A tryptophan sitting just ahead of the active-site cysteine pair is the landmark of this site. The target is a TlpA family protein disulfide reductase from Pseudomonadota, and the binder is a 70-residue minibinder. Nothing here is measured in a lab: structures and outcomes alike are computed.

Target sequence: MRQLRFIINLKKPYLFPVSLCLLLTSMTSLADISKAPAIHLPAIEGEVDLVQLQDKLVYLDFWASWCDPCRDSFPWMAEMKEKYGSDGLEVVAVNLDKERTLADKFLDTMKVNFVVAFDASGESAEKYKLRGMPGSYLIGRDGNIQASNLGFNDRDKAKLEAALKVLLQQQ

Starting binder: DYEAIVRENYLSVIKPESYEAEPRPRGKRVEVYFTVRYASGEQSEIVALINRASRRLGQVPLLRSIPAPQ

Backbone model:
């Protein structure tokens, strides 16, 4: 057999390294798709910034004073903060009312032990692509959205608490 | 105007590109069905649940999501 082994040339290994490098580059881009949009909003006390909560599991809730199921979700969120706060759970409820006095009136009827933030512009809800009301998001310690839920009822309570416990154990 | 209640309290927040609405009274509740279109080409089918007596928006469940064309 001569030095001109075209079968060997059809198996040139340098073509494989180039293709492999391109595949590796493409794979690294997929990790950023699930990143939770930034939140930096005024709160009842000071401000809330999701960057400062990176090491916590965040239950992010979008609510408004007109939201009937929110009257059931607020006591449940307070219970979750009390049960799992020391395990690394943070609860952040973002108000979407145009007028702060409507939010304040709702809050006067509630015992709140978690963060309440205000976004009259609605930009945070738009960035999260909120598609119904009420709506909530579980944001892992890595800053990625791990789950979302639309609506809130008694079945959601058990399902969401089970998800919180699993995600807290995973870190 | 039931559509206006939803527009003022909810649609102004999510800022769709366009929508179509169909009110349907159902006993103690008014259901306003929306097909909502976003700039991305995504669509949503939602129902706004309004208490008839108080005329207050109560919640906005998502019925169906239609992804944007590729």
């Amino acid at each position: 057999m001569r030095q001109l082994r075209f079968i060997i040339n059809l198996k040139k290994p340098y073509l494989f390294p180039v293709s492999l490098c391109l595949l590796l580059t493409s794979m690294t881009s997929l990790a950023d798709i699930s990143k939770a949009p930034a939140i930096h909003l005024p709160a009842i006390e000071g401000e809330v910034d999701l960057v400062q909560l990176q090491d916590k599991l965040v239950y992010l809730d979008f609510w408004a004073s007109w939201c009937d199921p929110c009257r059931d979700s607020f006591p449940w969120m307070a219970e979750m903060k009390e049960k799992y706060g020391s395990d690394g759970l943070e609860v952040v409820a973002v108000n979407l009312d145009k007028e702060r006095t409507l939010a304040d009136k709702f809050l006067d009827t509630m015992k709140v032990n978690f963060v309440v933030a205000f976004d009259a512009s609605g930009e945070s809800a738009e960035k999260y692509k909120l598609r119904g009301m009420p709506g909530s998001y579980l944001i892992g310690r890595d800053g990625n959205i791990q789950a979302s839920n639309l609506g809130f009822n008694d079945r959601d309570k058990a399902k969401l608490e089970a998800a919180l416990k699993v995600l807290l154990q995973q870190q | 105007d039931y559509e206006a209640i939803v527009r003022e309290n909810y649609l102004s927040v999510i800022k769709p590109e366009s929508y179509e609405a169909e009110p349907r009274p159902r006993g103690k509740r008014v259901e306003v069905y929306f097909t909502v279109r976003y700039a991305s080409g995504e669509q949503s089918e939602i129902v706004a649940l309004i208490n008839r007596a108080s005329r207050r928006l109560g919640q906005v469940p998502l019925l169906r999501s239609i992804p944007a064309p590729q």

At the start, the binder's Asn9, Tyr10, Leu57 and Val60 surround that tryptophan, the target's Trp66. The binder's fourth strand makes backbone hydrogen bonds from Gly58 and Val60 to the target's Asp68 and Met133. Binder Tyr38, Glu42 and Leu62 meet the target's Arg131, while binder Lys15 pairs with the target's Glu126. Each step makes several changes to the running best at once, so explanations are inferences.

Step 1 changes lysine 15 to threonine, leucine 57 to phenylalanine and leucine 62 to threonine. The variant is predicted to be a poorer binder, and the start remains the running best. There is no reliable pose to inspect. Threonine cannot reproduce the lysine's salt bridge to target Glu126, and at 62 it offers less nonpolar surface to target Leu150. Phenylalanine may also crowd target Trp66.

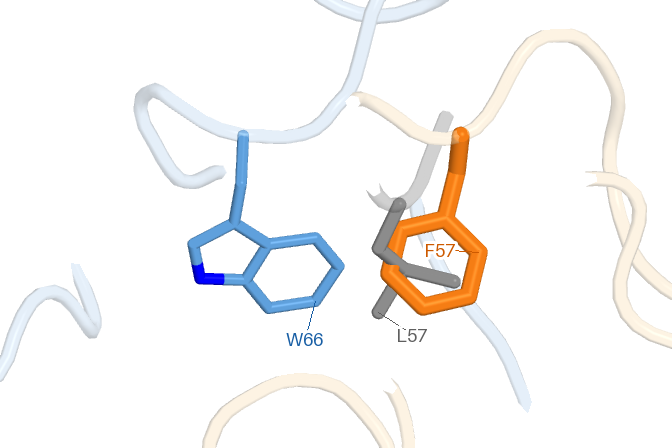
Leucine 57 to phenylalanine beside target Trp66, with the old side chain gray, the new one orange and target residues blue. The close-ups each come from a single predicted structure, whose polar contacts are dashed; some don't hold up in repeat predictions, and the text doesn't count them.

Step 2 changes alanine 4 to glycine and proline 61 to methionine. Predicted affinity increases, making this the running best. Neither new residue holds a contact with the target, although the proline had grazed its Met133. Binder Tyr10 gains a hydrogen bond to the backbone of target Arg131, while binder Leu62 stops packing on that arginine. Removing a proline might let the strand settle differently, but the contacts offer no direct explanation.

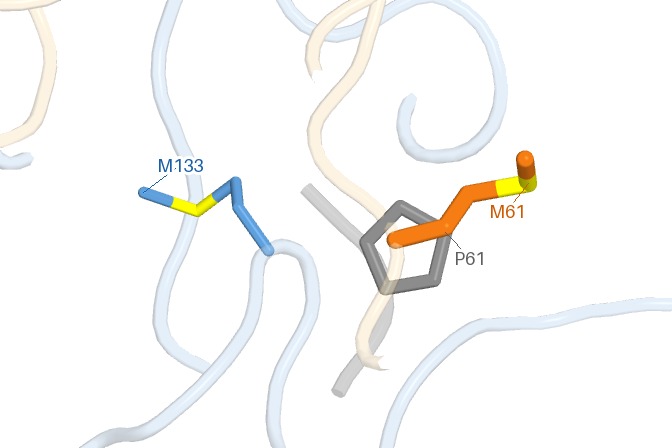
Proline 61 to methionine, shown with target Met133.

Step 3 brings tyrosine 38 to tryptophan, glutamate 42 to tyrosine and valine 60 to alanine. The modelled grip is far worse, so the changes are dropped. No dependable pose emerges. Losing the glutamate removes a charge partner for target Arg131, just as the ring packed against that arginine grows bulkier. Alanine can still make a backbone hydrogen bond, but has little side chain to lay on target Trp66.

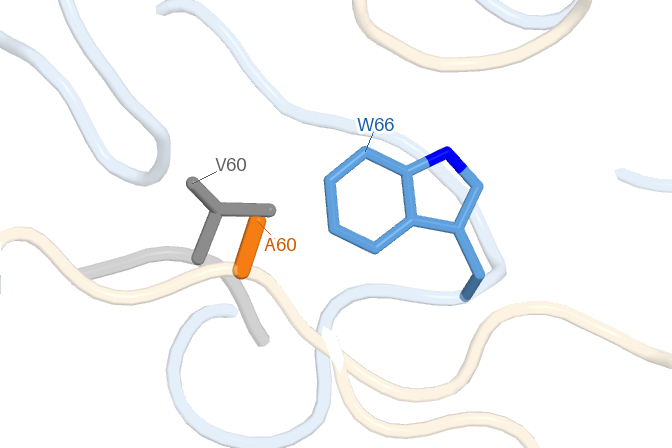
Valine 60 to alanine, shown with target Trp66.

Step 4 pairs tyrosine 10 to glutamine with glutamine 59 to isoleucine. Predicted binding is severely impaired, and the running best stands. The variant cannot be placed with confidence. The tyrosine, on the binder's first helix, had covered the target's Trp66, Gly132 and Met133, and a flexible amide is probably a poor substitute for that flat ring. The isoleucine replaces a residue resting on target Pro69 and may share the blame.

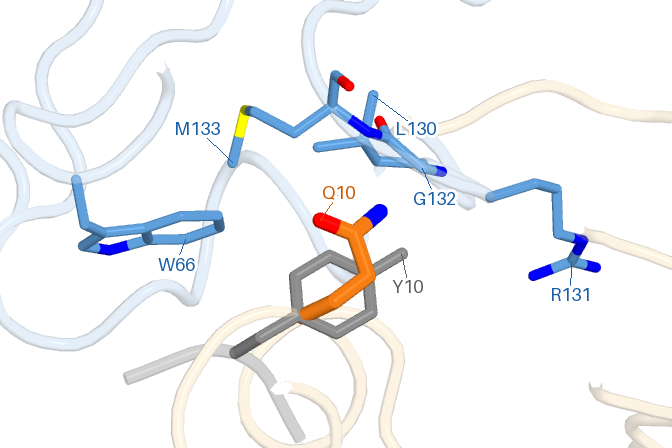
Tyrosine 10 to glutamine among target Trp66, Leu130, Arg131, Gly132 and Met133.

Step 5 makes valine 13 to proline, glutamate 42 to aspartate and glutamine 59 to arginine. The computed interaction is badly undermined, and nothing is kept. The aspartate still pairs with target Arg131 and the arginine still rests on target Pro69. The proline, however, only brushes target Leu96, where valine had packed, and may distort the helix. Binder Val60 also loses its backbone bond to target Met133. A new salt bridge from binder Glu8 to target Lys98 and packing of binder Ile14 on target Leu130 evidently don't compensate.

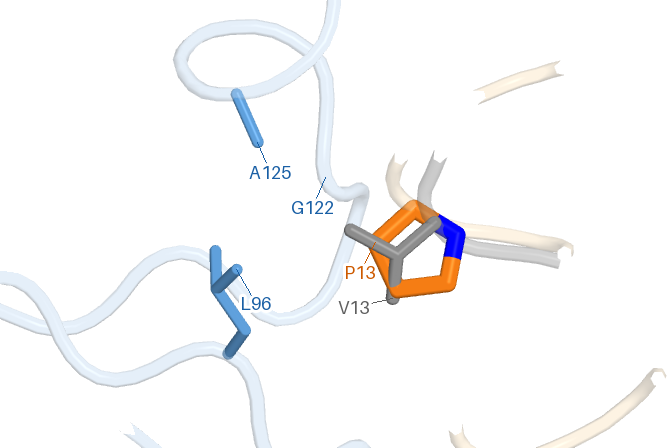
Valine 13 to proline near target Leu96, Gly122 and Ala125.

Step 6 combines glutamate 8 to glutamine, isoleucine 14 to threonine and tyrosine 38 to asparagine. This is a large predicted setback and is discarded. With no trustworthy pose, the old contacts are the only guide. Glu8 had no steady partner, and Ile14 only skimmed target Leu130. The clearest loss is the ring against target Arg131, though a polar threonine facing a leucine may hurt too.

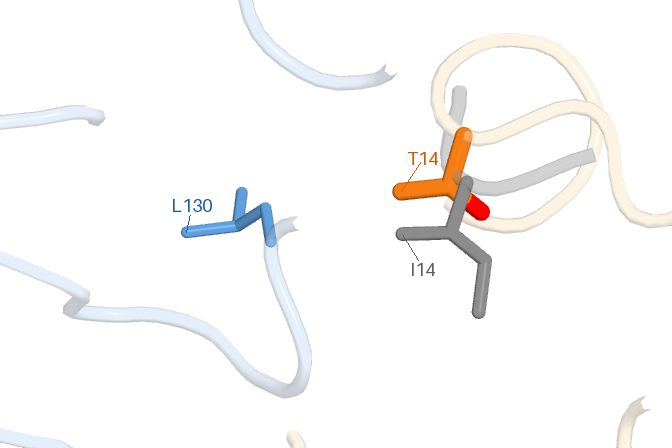
Isoleucine 14 to threonine beside target Leu130.

Step 7 changes isoleucine 14 to methionine, tyrosine 38 to leucine, isoleucine 46 to glycine and leucine 62 to valine. The variant is predicted to be a severely compromised binder, leaving the running best as it is. Again the pose is uncertain. Leucine lacks an aromatic face for target Arg131, valine has less reach toward target Leu150, and glycine in the third strand could loosen the binder's own sheet.

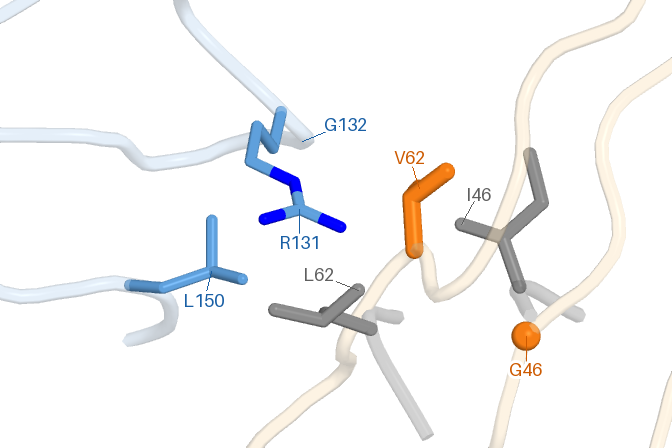
Leucine 62 to valine and isoleucine 46 to glycine, with target Arg131, Gly132 and Leu150.

Step 8 changes tyrosine 2 to phenylalanine, isoleucine 14 to valine, tyrosine 38 to phenylalanine and serine 54 to glutamate. Predicted affinity rises sharply, and this becomes the running best. Valine packs on target Leu130, which the larger isoleucine only skimmed, suggesting a better fit. Phe38 stays on target Arg131, so that contact needs no hydroxyl. Positions 2 and 54 have no steady target contact.

Meanwhile the binder's unchanged Arg56 joins the interface, packing on target Trp66, hydrogen bonding to its backbone and forming a salt bridge with target Asp68. Binder Tyr10 and Val60 come off the tryptophan. The arginine's arrival could explain much of the gain, but no single change can be credited with it.

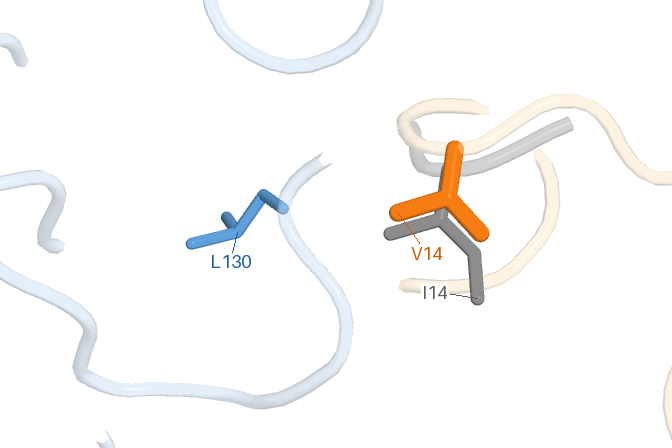
Isoleucine 14 to valine beside target Leu130.

Step 9 brings valine 14 to isoleucine, lysine 15 to arginine and asparagine 51 to aspartate. The modelled grip is much weaker, so the step 8 design stays. Arg15 keeps the lysine's contacts with target Ser121 and Glu126, and position 51 remains off the interface. Isoleucine returns to skimming target Leu130, and binder Arg56 stops packing on target Trp66 as binder Tyr10 and Val60 move back onto it. This partial reversal of step 8 suggests that the size of residue 14 affects how the whole binder sits.

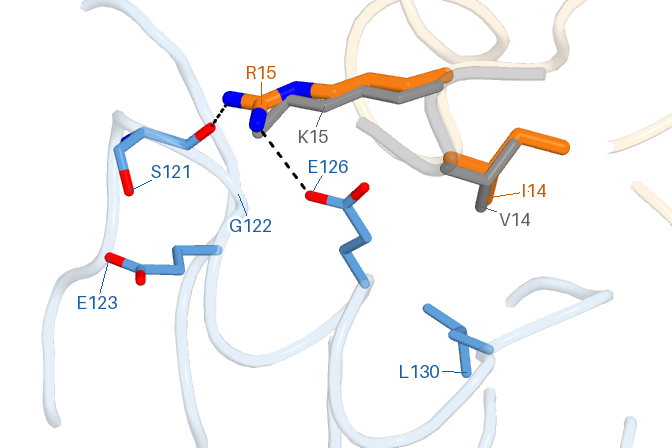
Lysine 15 to arginine and valine 14 to isoleucine, with target Ser121, Gly122, Glu123, Glu126 and Leu130.

Step 10 makes serine 12 to aspartate, valine 14 to alanine and leucine 57 to tryptophan. Binding is predicted to be heavily impaired, and the variant is set aside. No convincing pose is found. Alanine may be too short for target Leu130, and tryptophan too large for the leucine's place against target Trp66. Any attraction between the aspartate and nearby target Lys98 is not enough.

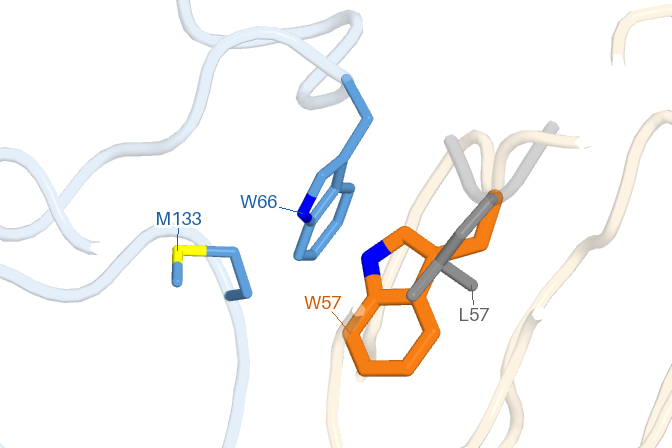
Leucine 57 to tryptophan, laid onto the earlier design's pose, with target Trp66 and Met133.

Step 11 pairs asparagine 9 to aspartate with arginine 56 to glutamate. The computed interaction is greatly weakened, so neither is carried forward. Asp9 still packs on target Trp66, but Glu56 retains none of the arginine's contacts with that residue or with target Asp68. The pose shifts, and binder Val14 leaves target Leu130. Placing acids near the target's aspartate plausibly turns attraction into repulsion.

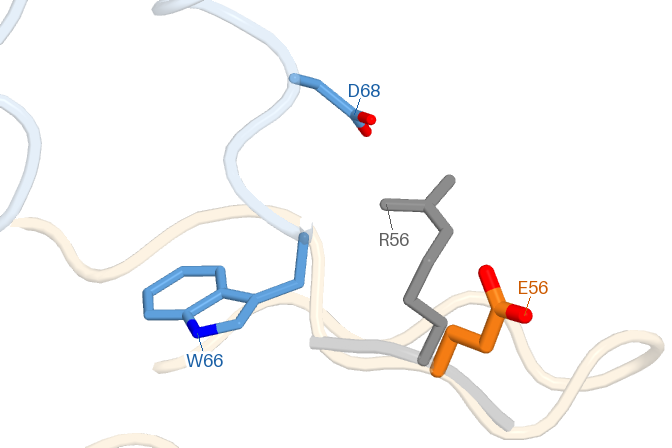
Arginine 56 to glutamate, shown with target Trp66 and Asp68.

Step 12 changes glutamine 59 to glycine and leucine 62 to proline. It is a major predicted setback, and the running best holds. Glycine gives up the packing on target Pro69. Proline keeps target Leu150 but loses target Arg131, which the leucine touches again in the running best. Binder Arg56 also stops packing on target Trp66. Both new residues are poor strand formers, so the fourth strand's shape probably suffers.

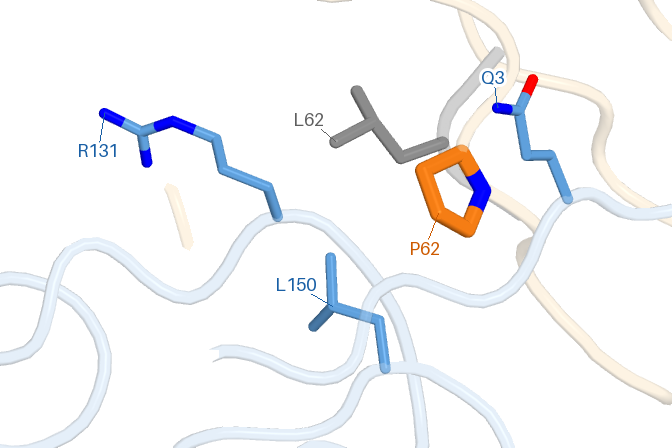
Leucine 62 to proline near target Gln3, Arg131 and Leu150.

Step 13 combines lysine 15 to threonine with phenylalanine 38 to glutamine. The variant is predicted to be a far poorer binder and is dropped. Threonine manages a hydrogen bond to target Glu126, but loses the salt bridge and the bond to target Ser121's backbone. Glutamine hardly reaches target Arg131, and binder Val14 slips off target Leu130. Neither replacement seems to supply what the long cation and the ring did.

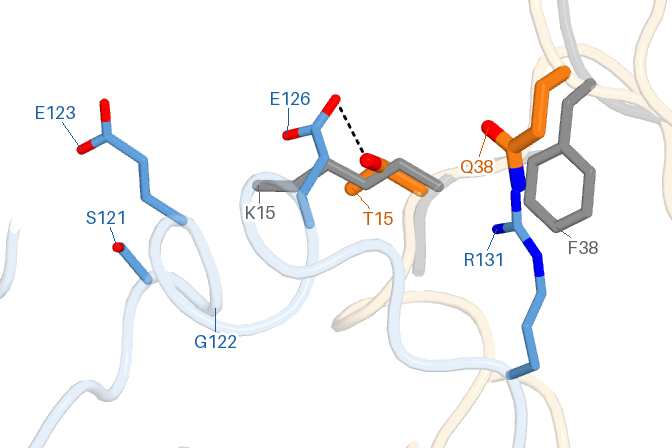
Lysine 15 to threonine and phenylalanine 38 to glutamine, with target Ser121, Gly122, Glu123, Glu126 and Arg131.

Step 14 changes tyrosine 10 to phenylalanine, glutamate 17 to lysine and serine 40 to aspartate. Predicted affinity increases, and this is the new running best. Phenylalanine gives up the tyrosine's hydrogen bonds to the target backbone, yet packs on target Arg131 as well as Gly132 and Met133. The ring therefore seems to matter more than the hydroxyl. Lys17 has no steady partner, while Asp40 grazes target Lys129 and might add some electrostatic attraction.

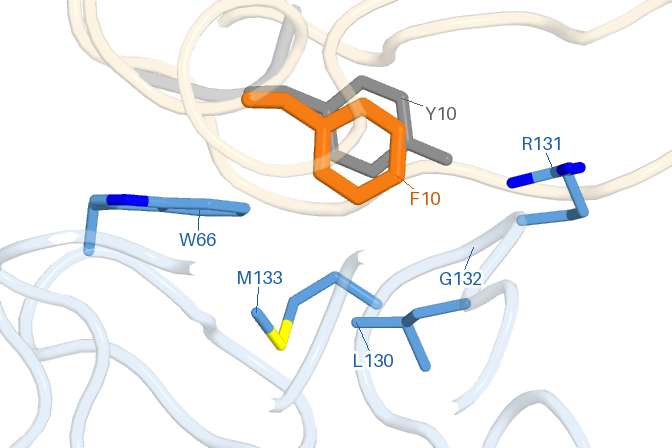
Tyrosine 10 to phenylalanine among target Trp66, Leu130, Arg131, Gly132 and Met133.

Step 15 brings phenylalanine 10 to aspartate, lysine 15 to serine, serine 44 to tyrosine and glycine 58 to tyrosine. The modelled grip is far worse, and the changes are discarded. No pose can be trusted. The binder loses both its ring over target Gly132 and its charge partner for target Glu126. The tyrosines add bulk near target Arg131 and where the glycine's backbone bonded to target Asp68, possibly crowding either spot.

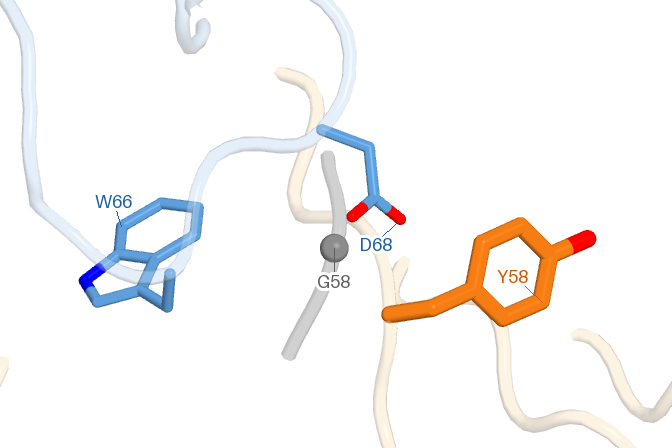
Glycine 58 to tyrosine, laid onto the earlier design's pose, with target Trp66 and Asp68.

Step 16 pairs phenylalanine 38 to glycine with leucine 57 to phenylalanine. Predicted binding is severely impaired, and the running best is unchanged. The binder has no well-defined placement. Glycine strips the ring from target Arg131 and may destabilize the second strand. An aromatic at 57 again accompanies a loss, though it is never tested alone.

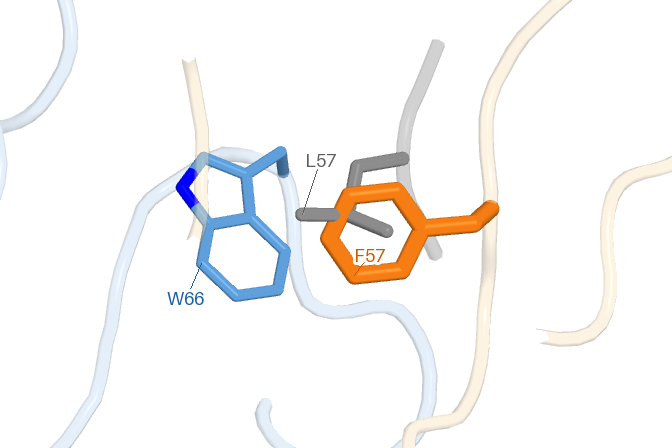
Leucine 57 to phenylalanine beside target Trp66.

The best design overall is the one from step 14, carrying the changes from steps 2, 8 and 14. It has a confidently modelled interface and is predicted to bind far better than the start.

Its sequence: DFEGIVRENFLSVVKPKSYEAEPRPRGKRVEVYFTVRFADGEQSEIVALINRAERRLGQVMLLRSIPAPQ

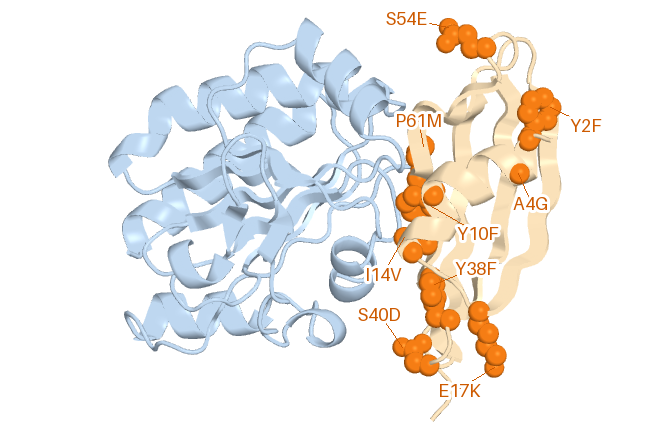
The whole final complex, with the target pale blue, the binder pale orange and side chains that differ from the start as orange spheres.

So what does this target want? Around its Trp66 and Asp68, the predictions favor a binder with arginine at 56, leucine at 57 and asparagine at 9. They favor an intact fourth strand, with Gly58 and Val60 bonding to the target backbone, Gln59 on target Pro69 and Leu62 on target Leu150. Around the target's Arg131, they favor phenylalanines at binder positions 10 and 38, plus glutamate at 42. Valines at 13 and 14 suit the target's Leu96 and Leu130, and lysine at 15 suits its Glu126.

The predictions disfavor polar replacements for either ring, an acid at 56, aromatics at 57 or 58, anything larger or smaller than valine at 14, and new prolines or glycines at contact positions. Since the changes always come in groups, these are patterns across variants, and none is established for a single residue.